The target was a Streptomyces anti-sigma regulatory factor (Ser/Thr protein kinase).

Target sequence: MLGCDITEPRLRCVLPFKAVPEQMALLRRTTAKQLRQWGTPDVIEDAELLVTELASNVVKHVGEGEPATLILEWNKGRLRLEVHDTSPVSPSLDEADGDQECGRGLHLIAFVATDWGTAHTAVGKAVWCEVVPAAEGAL

Starting minibinder sequence: EIIYKYKVKEDNFIIKFDFIKDGKDSYIIANIYYENDYEIRVKKVKFLEPITITFTDKKTGEEVEFTFILLDKLLN

Modelled complex:
Amino acid sequence: MLGCDITEPRLRCVLPFKAVPEQMALLRRTTAKQLRQWGTPDVIEDAELLVTELASNVVKHVGEGEPATLILEWNKGRLRLEVHDTSPVSPSLDEADGDQECGRGLHLIAFVATDWGTAHTAVGKAVWCEVVPAAEGAL
Amino acid sequence: EIIYKYKVKEDNFIIKFDFIKDGKDSYIIANIYYENDYEIRVKKVKFLEPITITFTDKKTGEEVEFTFILLDKLLN
């Protein structure tokens, strides 16, 4: 019997959105709904917070009204969140100049997420973070 | 008119997703590039209505399932 070689589909959720402040509640609600459907309720509060901070950074630093895409991925007990935008300019943690609320957002991401980072893409950049459930036992 | 783009690189294929508006209708176009093949899929999309597109890696048989939920009402 070759039971384990037949893999279940890898699951991703792709959420194109317009980067406006009015969409933050919809992003949170849709993220929460998807995570419930995936059976991962333990990460919802952290995910809602992180989605809001990631998307708000696009509004503030890339431009209000710009196209962006939220990606959710659940893999091996980890939730990965990515926001893709059209700006190649990566956020700077070394110097929190300009908008002080943006600097607070990055510190909040670093505080809540297990890990985070940036990557350059063909159309701009992605800012990503990962969350594990608190019940993982890795305290 | 292409409004959103998303590119994914899988082990044995690349997928480029384009979200477009054509009149009153909105679509997702998936362009799938294999080593020796090319495939196009088109699906109609509406605001907040989830659609699922599944791709099979022709080399391994593994499936990748994408759920798309359009959050931009202007594309609907």
């Amino acid at each position: 019997m070759l039971g384990c070689d037949i893999t279940e589909p890898r699951l991703r959720c792709v959420l194109p959105f317009k980067a406006v402040p009015e969409q933050m509640a919809l992003l949170r609600r849709t993220t929460a709904k998807q995570l419930r459907q995936w059976g991962t309720p333990d990460v919802i509060e952290d995910a809602e917070l992180l989605v809001t901070e990631l998307a708000s950074n696009v509004v503030k630093h890339v431009g209000e009204g710009e196209p962006a895409t939220l990606i959710l991925e659940w893999n091996k007990g980890r939730l990965r969140l990515e926001v893709h935008d059209t700006s190649p300019v990566s956020p700077s943690l070394d110097e929190a100049d300009g908008d002080q609320e943006c600097g607070r957002g990055l510190h909040l991401i670093a505080f809540v997420a297990t890990d985070w980072g940036t990557a350059h893409t063909a159309v701009g950049k992605a800012v990503w973070c990962e969350v594990v459930p608190a019940a993982e036992g890795a305290l | 008119e292409i409004i959103y783009k998303y590119k994914v690189k899988e082990d044995n294929f690349i997928i480029k997703f384009d979200f477009i508006k054509d009149g009153k209708d909105s679509y997702i176009i998936a362009n799938i590039y294999y080593e020796n093949d090319y495939e196009i899929r088109v699906k109609k999309v509406k605001f907040l209505e989830p659609i699922t597109i599944t791709f099979t890696d022709k080399k391994t048989g593994e499936e990748v399932e994408f759920t798309f939920i359009l959050l931009d009402k202007l594309l609907n």

All structures and binding outcomes here were computed rather than measured, and only experiments could confirm them.

Round 1 made the change p.Lys9Glu in the binder's first strand, where Lys9 had no lasting contact with the target. Against the starting design, it likely won on binding, and the variant became the parent sequence. Glu9 also stayed off the target. Elsewhere, binder Val64 settled against target Arg10, while binder Tyr4 let go of target Phe17 and Pro67. These contacts did not clearly explain the gain.

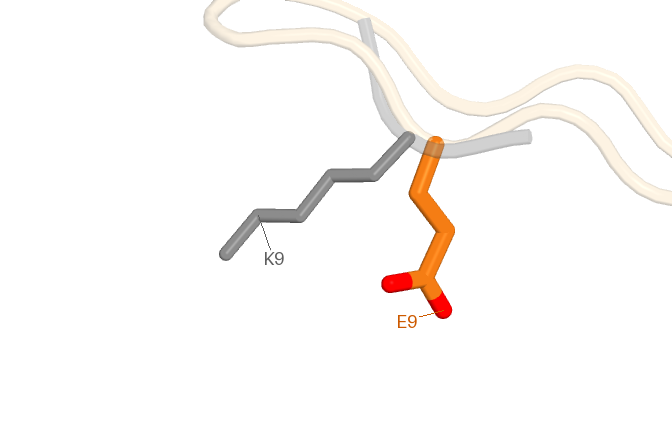
Close-up of p.Lys9Glu, with the old side chain gray and the new one orange; target residues, blue in other close-ups, are too distant to appear. In every panel, a dashed line is a polar contact in that particular model; only those that persist from model to model count as bonds in the text.

Round 2 tried p.Lys7Ile/p.Glu65Gln/p.Lys73Glu. Neither lysine engaged the target, but Glu65, in the sixth strand, paired its backbone with target Arg10 and Arg12 and lay against Leu11. For this variant, the predicted strength of binding shrank. Gln65 kept those contacts, and Glu73 added a hydrogen bond to target Gln23. Losing a negative charge near the arginines may have hurt, although that change was not isolated.

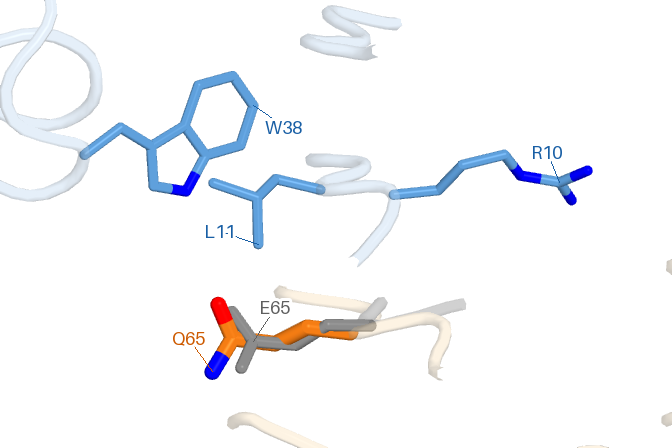
The p.Glu65Gln change beside target Arg10, Leu11 and Trp38.

Round 3 tested p.Tyr6Trp/p.Glu65Gln, altering the same glutamate along with a first-strand tyrosine that rested on target Val14 and Ile71. In terms of binding, the pair presumably made the binder far inferior to the parent sequence. Both new residues kept their predecessors' partners, but binder Val64 left target Arg10. The bulkier ring, the missing charge or both could have been responsible.

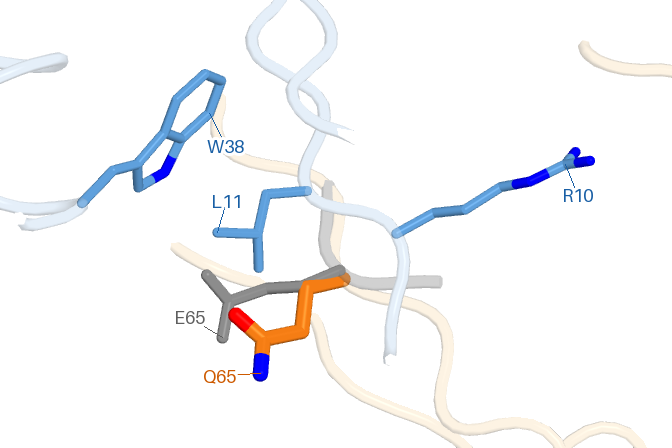
Target Arg10, Leu11 and Trp38 around p.Glu65Gln.

Round 4 applied p.Phe17Gln to a residue of the binder's second strand that made no sustained target contact. Introduced into the parent sequence, it produced a large predicted loss in binding. The variant could not be placed reliably on the target. Binder Phe17 may have supported the binder's own fold, a hydrophobic role that a polar amide would fill poorly.

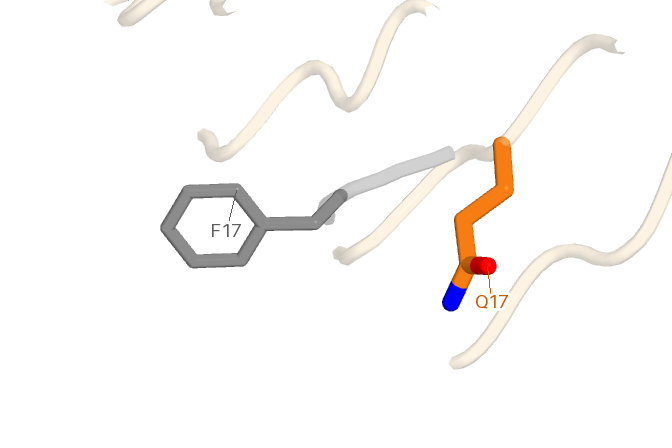
The p.Phe17Gln variant laid onto the parent's pose, with no target residue near enough to draw.

Round 5 combined p.Glu9Lys/p.Glu10Ile. Glu9 had no target partner, whereas Glu10, in the adjoining loop, formed salt bridges with target Arg10 and Arg12. With both changes introduced, the computed affinity fell sharply. The binder shifted: Ile10 lay against target Arg12 and Ile71, Lys9 grazed target His84, and binder Tyr4 and Tyr6 lost their former packing. Binder Asp11 bridged to target Arg12 but also approached the like charge of target Glu73. Undoing round 1 and removing Glu10's charge could each have contributed.

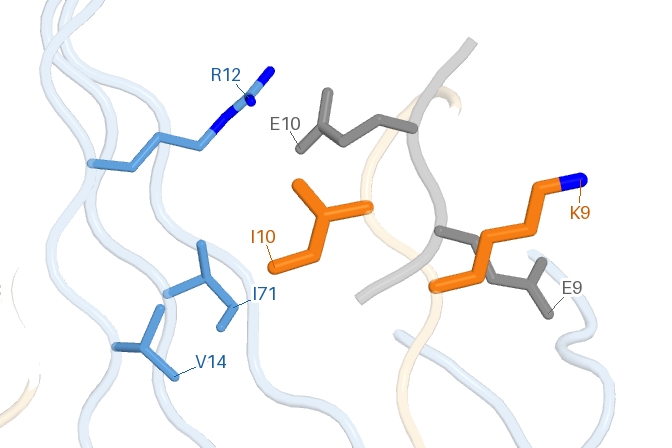
The p.Glu9Lys/p.Glu10Ile changes near target Arg12, Val14 and Ile71, with the old binder laid onto the new pose.

Round 6 introduced p.Glu10Val/p.Tyr38Val/p.Lys73Glu. Of the old residues, only the salt-bridging Glu10 engaged the target. Against the parent sequence, the combination likely lost heavily on binding. Val10 merely brushed target Arg12, Val38 in the fourth strand stayed clear, and binder Glu73 sat near target Glu22. Lost salt bridges and new repulsion were plausible causes, as was an effect of Val38 on the fold.

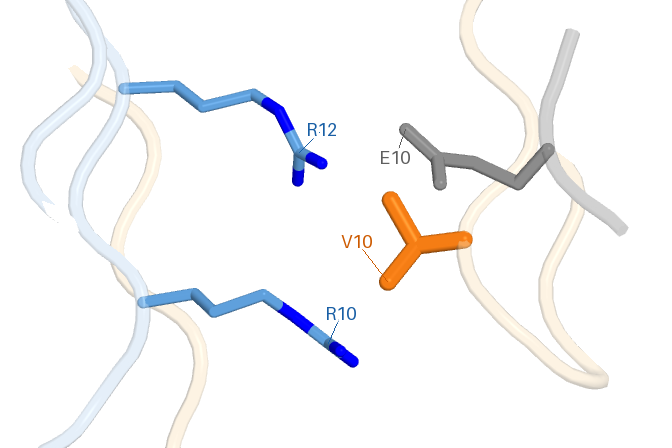
The p.Glu10Val change with target Arg10 and Arg12.

Round 7 placed p.Glu63Tyr/p.Ile69Phe in the sixth strand. Glu63 touched target Pro9 and Ile69 nestled among target Cys13, Leu15 and Thr30, while their backbones bonded to target Arg10 and Val14, respectively. For this variant, modelled binding strength shrank greatly. All those contacts survived, so they did not explain the loss. One possibility was that an aromatic ring fitted poorly in the space used by isoleucine.

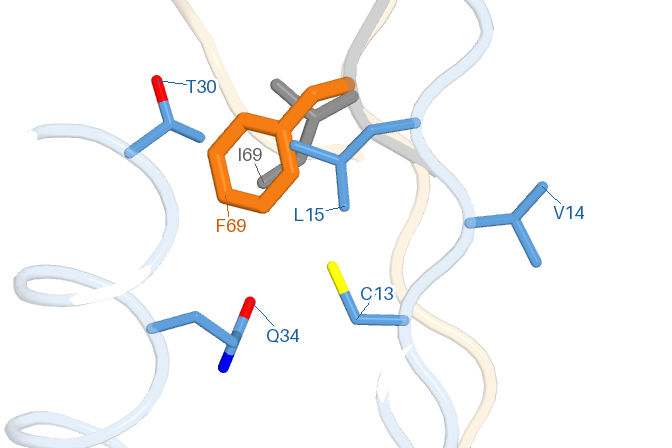
The p.Ile69Phe change among target Cys13, Val14, Leu15, Thr30 and Gln34.

Round 8 brought together p.Tyr6Trp/p.Lys7Ile/p.Phe17Gln. Among these binder residues, only Tyr6 touched the target, at Val14 and Ile71. The set presumably left the binder much poorer at binding than the parent sequence. No dependable pose emerged, as in round 4, which suggested that p.Phe17Gln was enough to account for the result.

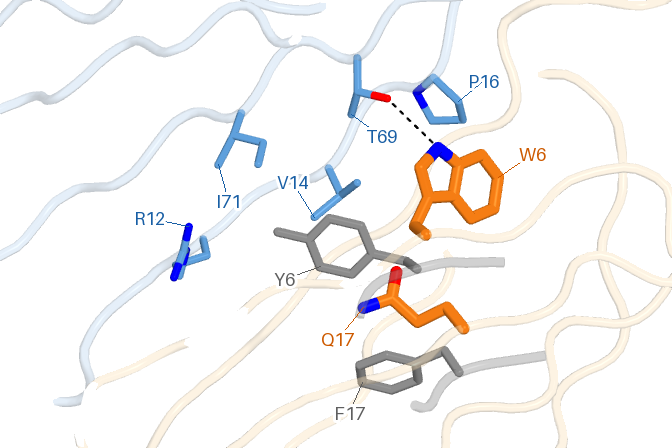
The p.Tyr6Trp/p.Phe17Gln changes with target Arg12, Val14, Pro16, Thr69 and Ile71.

Round 9 tried p.Glu10Gly/p.Phe66Ser/p.Leu75Tyr. Glu10 bridged to the target arginines, Phe66 in the sixth strand leaned on target Arg12, and Leu75 in the tail had no regular partner. In the parent sequence, these changes produced a steep loss in predicted binding. Gly10 lost contact and Ser66 only skimmed Arg12, while Tyr75 replaced binder Leu70 on target Pro16. Stripping both a charge and a ring from around Arg12 probably outweighed the new packing.

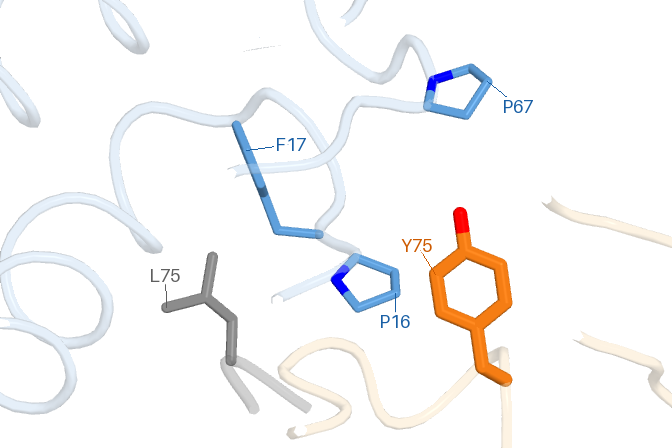
The p.Leu75Tyr change near target Pro16, Phe17 and Pro67, with the old binder laid onto the new pose.

Round 10 tested p.Lys7Ile/p.Glu63Lys/p.Phe66Tyr. Lys7 was off the interface, Glu63 met target Pro9 and the Arg10 backbone, and Phe66 lay on target Arg12. With these changes introduced, the predicted affinity rose, and the variant became the parent sequence. Ile7 made no contact, and Lys63 and Tyr66 kept the old ones. Binder Val64 reached target Arg12 and binder Asn76 gained a backbone hydrogen bond to target Lys18, although binder Glu10 lost its bridge to Arg12. This round alone could not assign the credit.

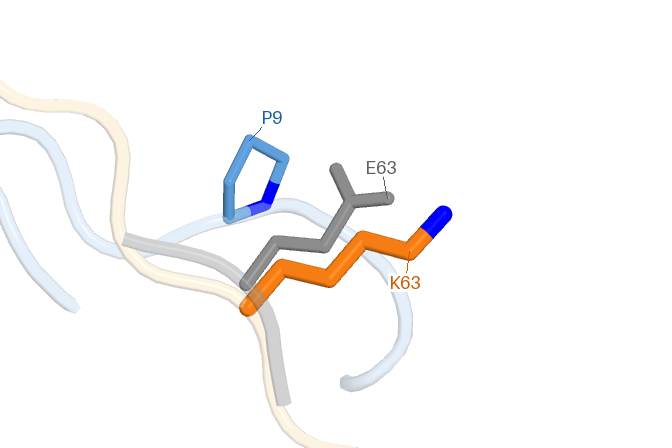
The p.Glu63Lys change next to target Pro9.

Round 11 altered the tail with p.Leu70Tyr/p.Leu74Gly/p.Leu75Phe. In the new parent, Leu70 and Leu75 touched target Pro16, while Leu74 sat among target Leu15, Phe17, Gln23, Leu26 and Leu27 and paired its backbone with Lys18. Against the parent sequence, the variant likely lost on binding by a wide margin. Tyr70 stayed on Pro16, but Gly74 and Phe75 disengaged. Binder Leu71 moved onto target Leu15 and Phe17, apparently without making up for the lost hydrophobic packing.

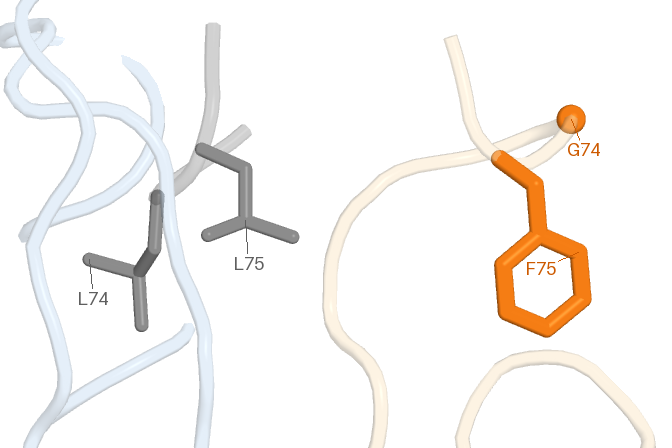
The p.Leu74Gly/p.Leu75Phe changes, with the old binder laid onto the new pose and no target residue close enough to show.

Round 12 made the single change p.Leu70Thr, at a leucine resting on target Pro16. Introduced into the parent sequence, it caused expected binding strength to shrink markedly. Thr70 made no lasting contact. Binder Thr67 also left target Cys13 and binder Asn76 lost its bond to target Lys18, though binder Tyr66 reached target Val14. Threonine was probably too short and polar to cover the proline ring, which both leucine and tyrosine had reached.

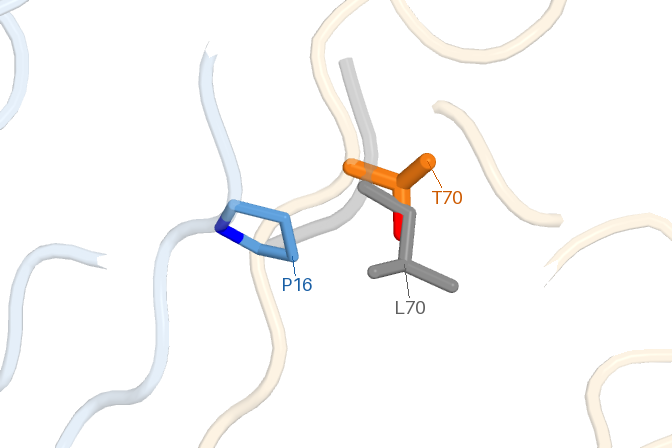
The p.Leu70Thr change beside target Pro16.

Round 13 applied p.Tyr66Phe, removing the hydroxyl from the ring that lay on target Arg12. In terms of binding, this presumably made the binder inferior to the parent sequence. Phe66 still met Arg12, but binder Val64 no longer did. The reversal supported a role for Tyr66 in the gain of round 10, perhaps because a ring with a polar tip suited the arginine's charged surroundings.

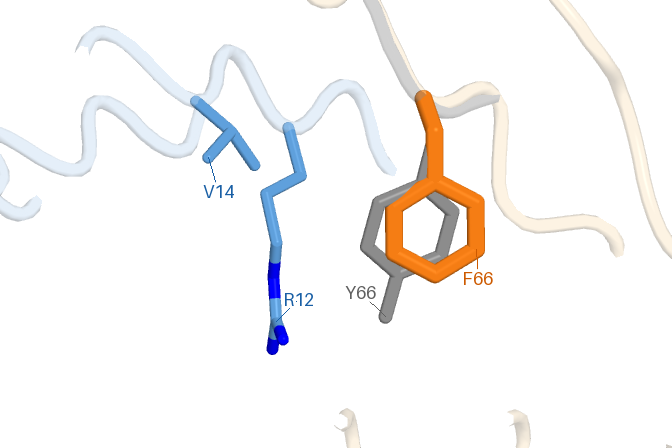
The p.Tyr66Phe change with target Arg12 and Val14.

Round 14 tried p.Tyr4Gln in the first strand, where the tyrosine lay against target Pro16. Placed in the parent sequence, it produced a large loss in computed binding. Gln4 hydrogen-bonded to target Thr69 and the Ala68 backbone, the pose moved, and binder Leu74 left target Leu15 and Phe17. Aromatic rings stack well on proline, and the new polar bonds seemed a poor substitute.

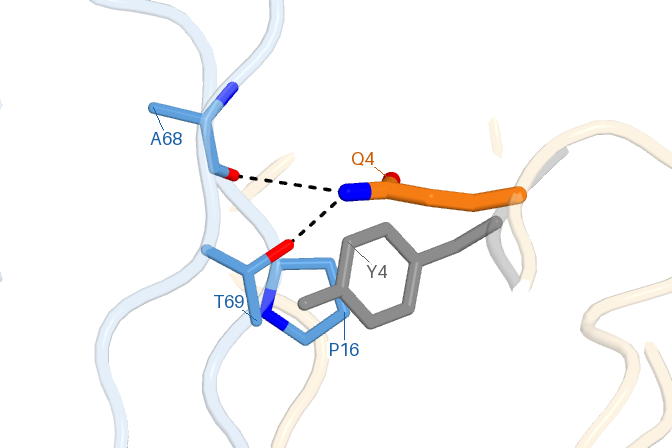
The p.Tyr4Gln change near target Pro16, Ala68 and Thr69, with the old binder laid onto the new pose.

Round 15 tested p.Tyr6Asn, replacing a ring that touched target Val14. With this change introduced, the modelled affinity fell. Asn6 hydrogen-bonded to target Thr69 as the binder shifted. Binder Tyr4 gained contacts with target Phe17 and Pro67, but binder Lys63 and Leu74 left target Pro9 and Leu15, respectively. The small amide probably could not replace the ring's cover of Val14.

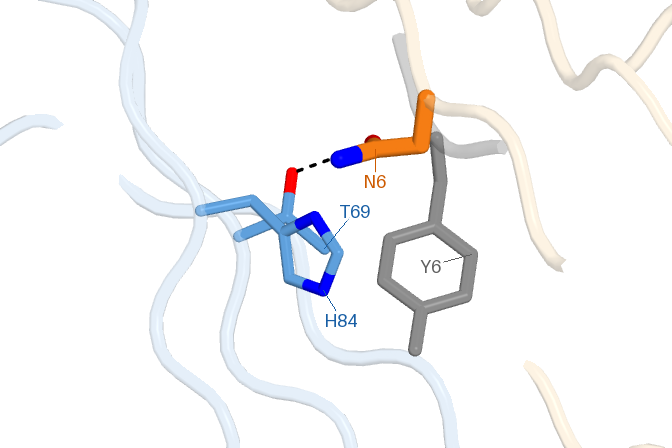
The p.Tyr6Asn change near target Thr69 and His84, with the old binder laid onto the new pose.

Round 16 introduced p.Asp72Glu/p.Lys73Glu in the tail. Asp72 had no target partner, while Lys73 touched target Leu26 and made a backbone hydrogen bond to target Gln23. Against the parent sequence, the pair likely won on binding and was carried forward. Glu72 stayed free and Glu73 hydrogen-bonded to Gln23. Binder Tyr66 gained a hydrogen bond to target Arg12 and contact with Val14, and binder Leu71 took over target Leu15 from binder Leu74. This resettling may have supplied the gain. Neither change was isolated, and p.Lys73Glu had also appeared in two losing combinations.

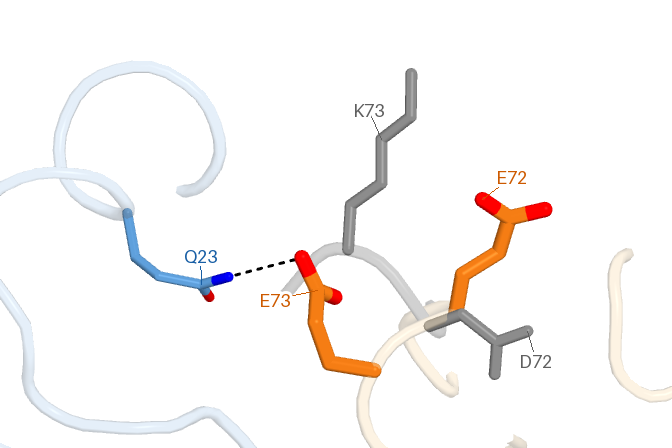
The p.Asp72Glu/p.Lys73Glu changes beside target Gln23.

Round 17 made p.Tyr6Val, where the tyrosine now spanned target Val14 and Ile71. For this variant, predicted binding strength shrank severely relative to the parent sequence. Val6 kept Val14 but traded Ile71 for target Thr69, and binder Lys63, Leu70 and Leu71 lost contact with target Pro9, Pro16 and Phe17, respectively. Hydrophobicity alone seemed insufficient. Together with the asparagine and, less directly, tryptophan variants, this pointed to a preference for tyrosine's size and shape.

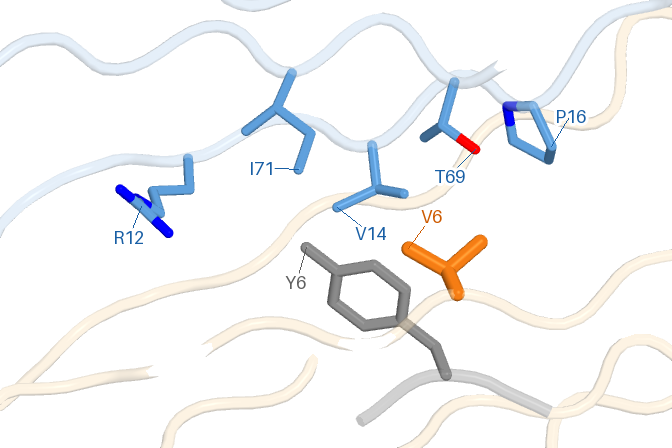
The p.Tyr6Val change with target Arg12, Val14, Pro16, Thr69 and Ile71.

The best design came from round 16 and carried p.Lys7Ile/p.Lys9Glu/p.Glu63Lys/p.Phe66Tyr/p.Asp72Glu/p.Lys73Glu. It was predicted to bind far better than the starting design, with a confidently modelled interface.

Final sequence: EIIYKYIVEEDNFIIKFDFIKDGKDSYIIANIYYENDYEIRVKKVKFLEPITITFTDKKTGEKVEYTFILLEELLN

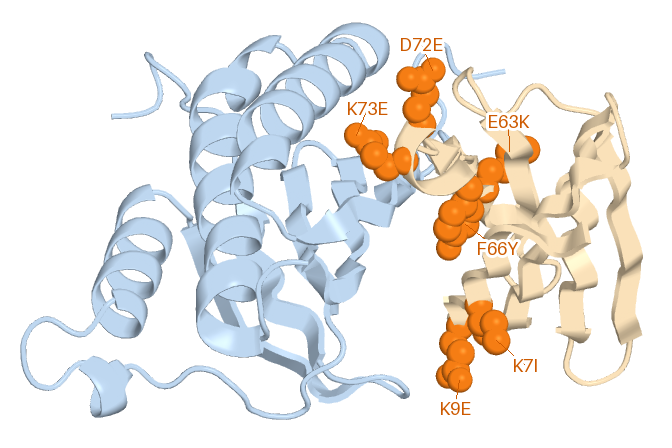
The whole final complex, with the target pale blue, the binder pale orange and side chains that differ from the start as orange spheres.

Overall, the predictions favored a binder that paired a strand with the target's, using the backbones of Lys63, Glu65, Thr67 and Ile69 to bond to target Arg10, Arg12 and Val14. Near those arginines, they favored tyrosine at binder position 66 and, on the weaker evidence of combined changes, glutamates at 10 and 65. Along the target's nonpolar surface, the preferred design placed Tyr6 on Val14 and Ile71, Phe68 on Val14, Tyr4 and Leu70 on Pro16, and Ile69 among Cys13, Leu15 and Thr30. Binder Leu71 and Leu74 extended that cover, and glutamates were favored at position 9 and, as a pair, at 72 and 73. The predictions argued against small or strongly polar replacements at binder positions 4, 6 and 70, against glutamine in place of binder Phe17 despite its lack of target contact, and, more tentatively, against extra bulk at 6 or 69 and glycine at 74.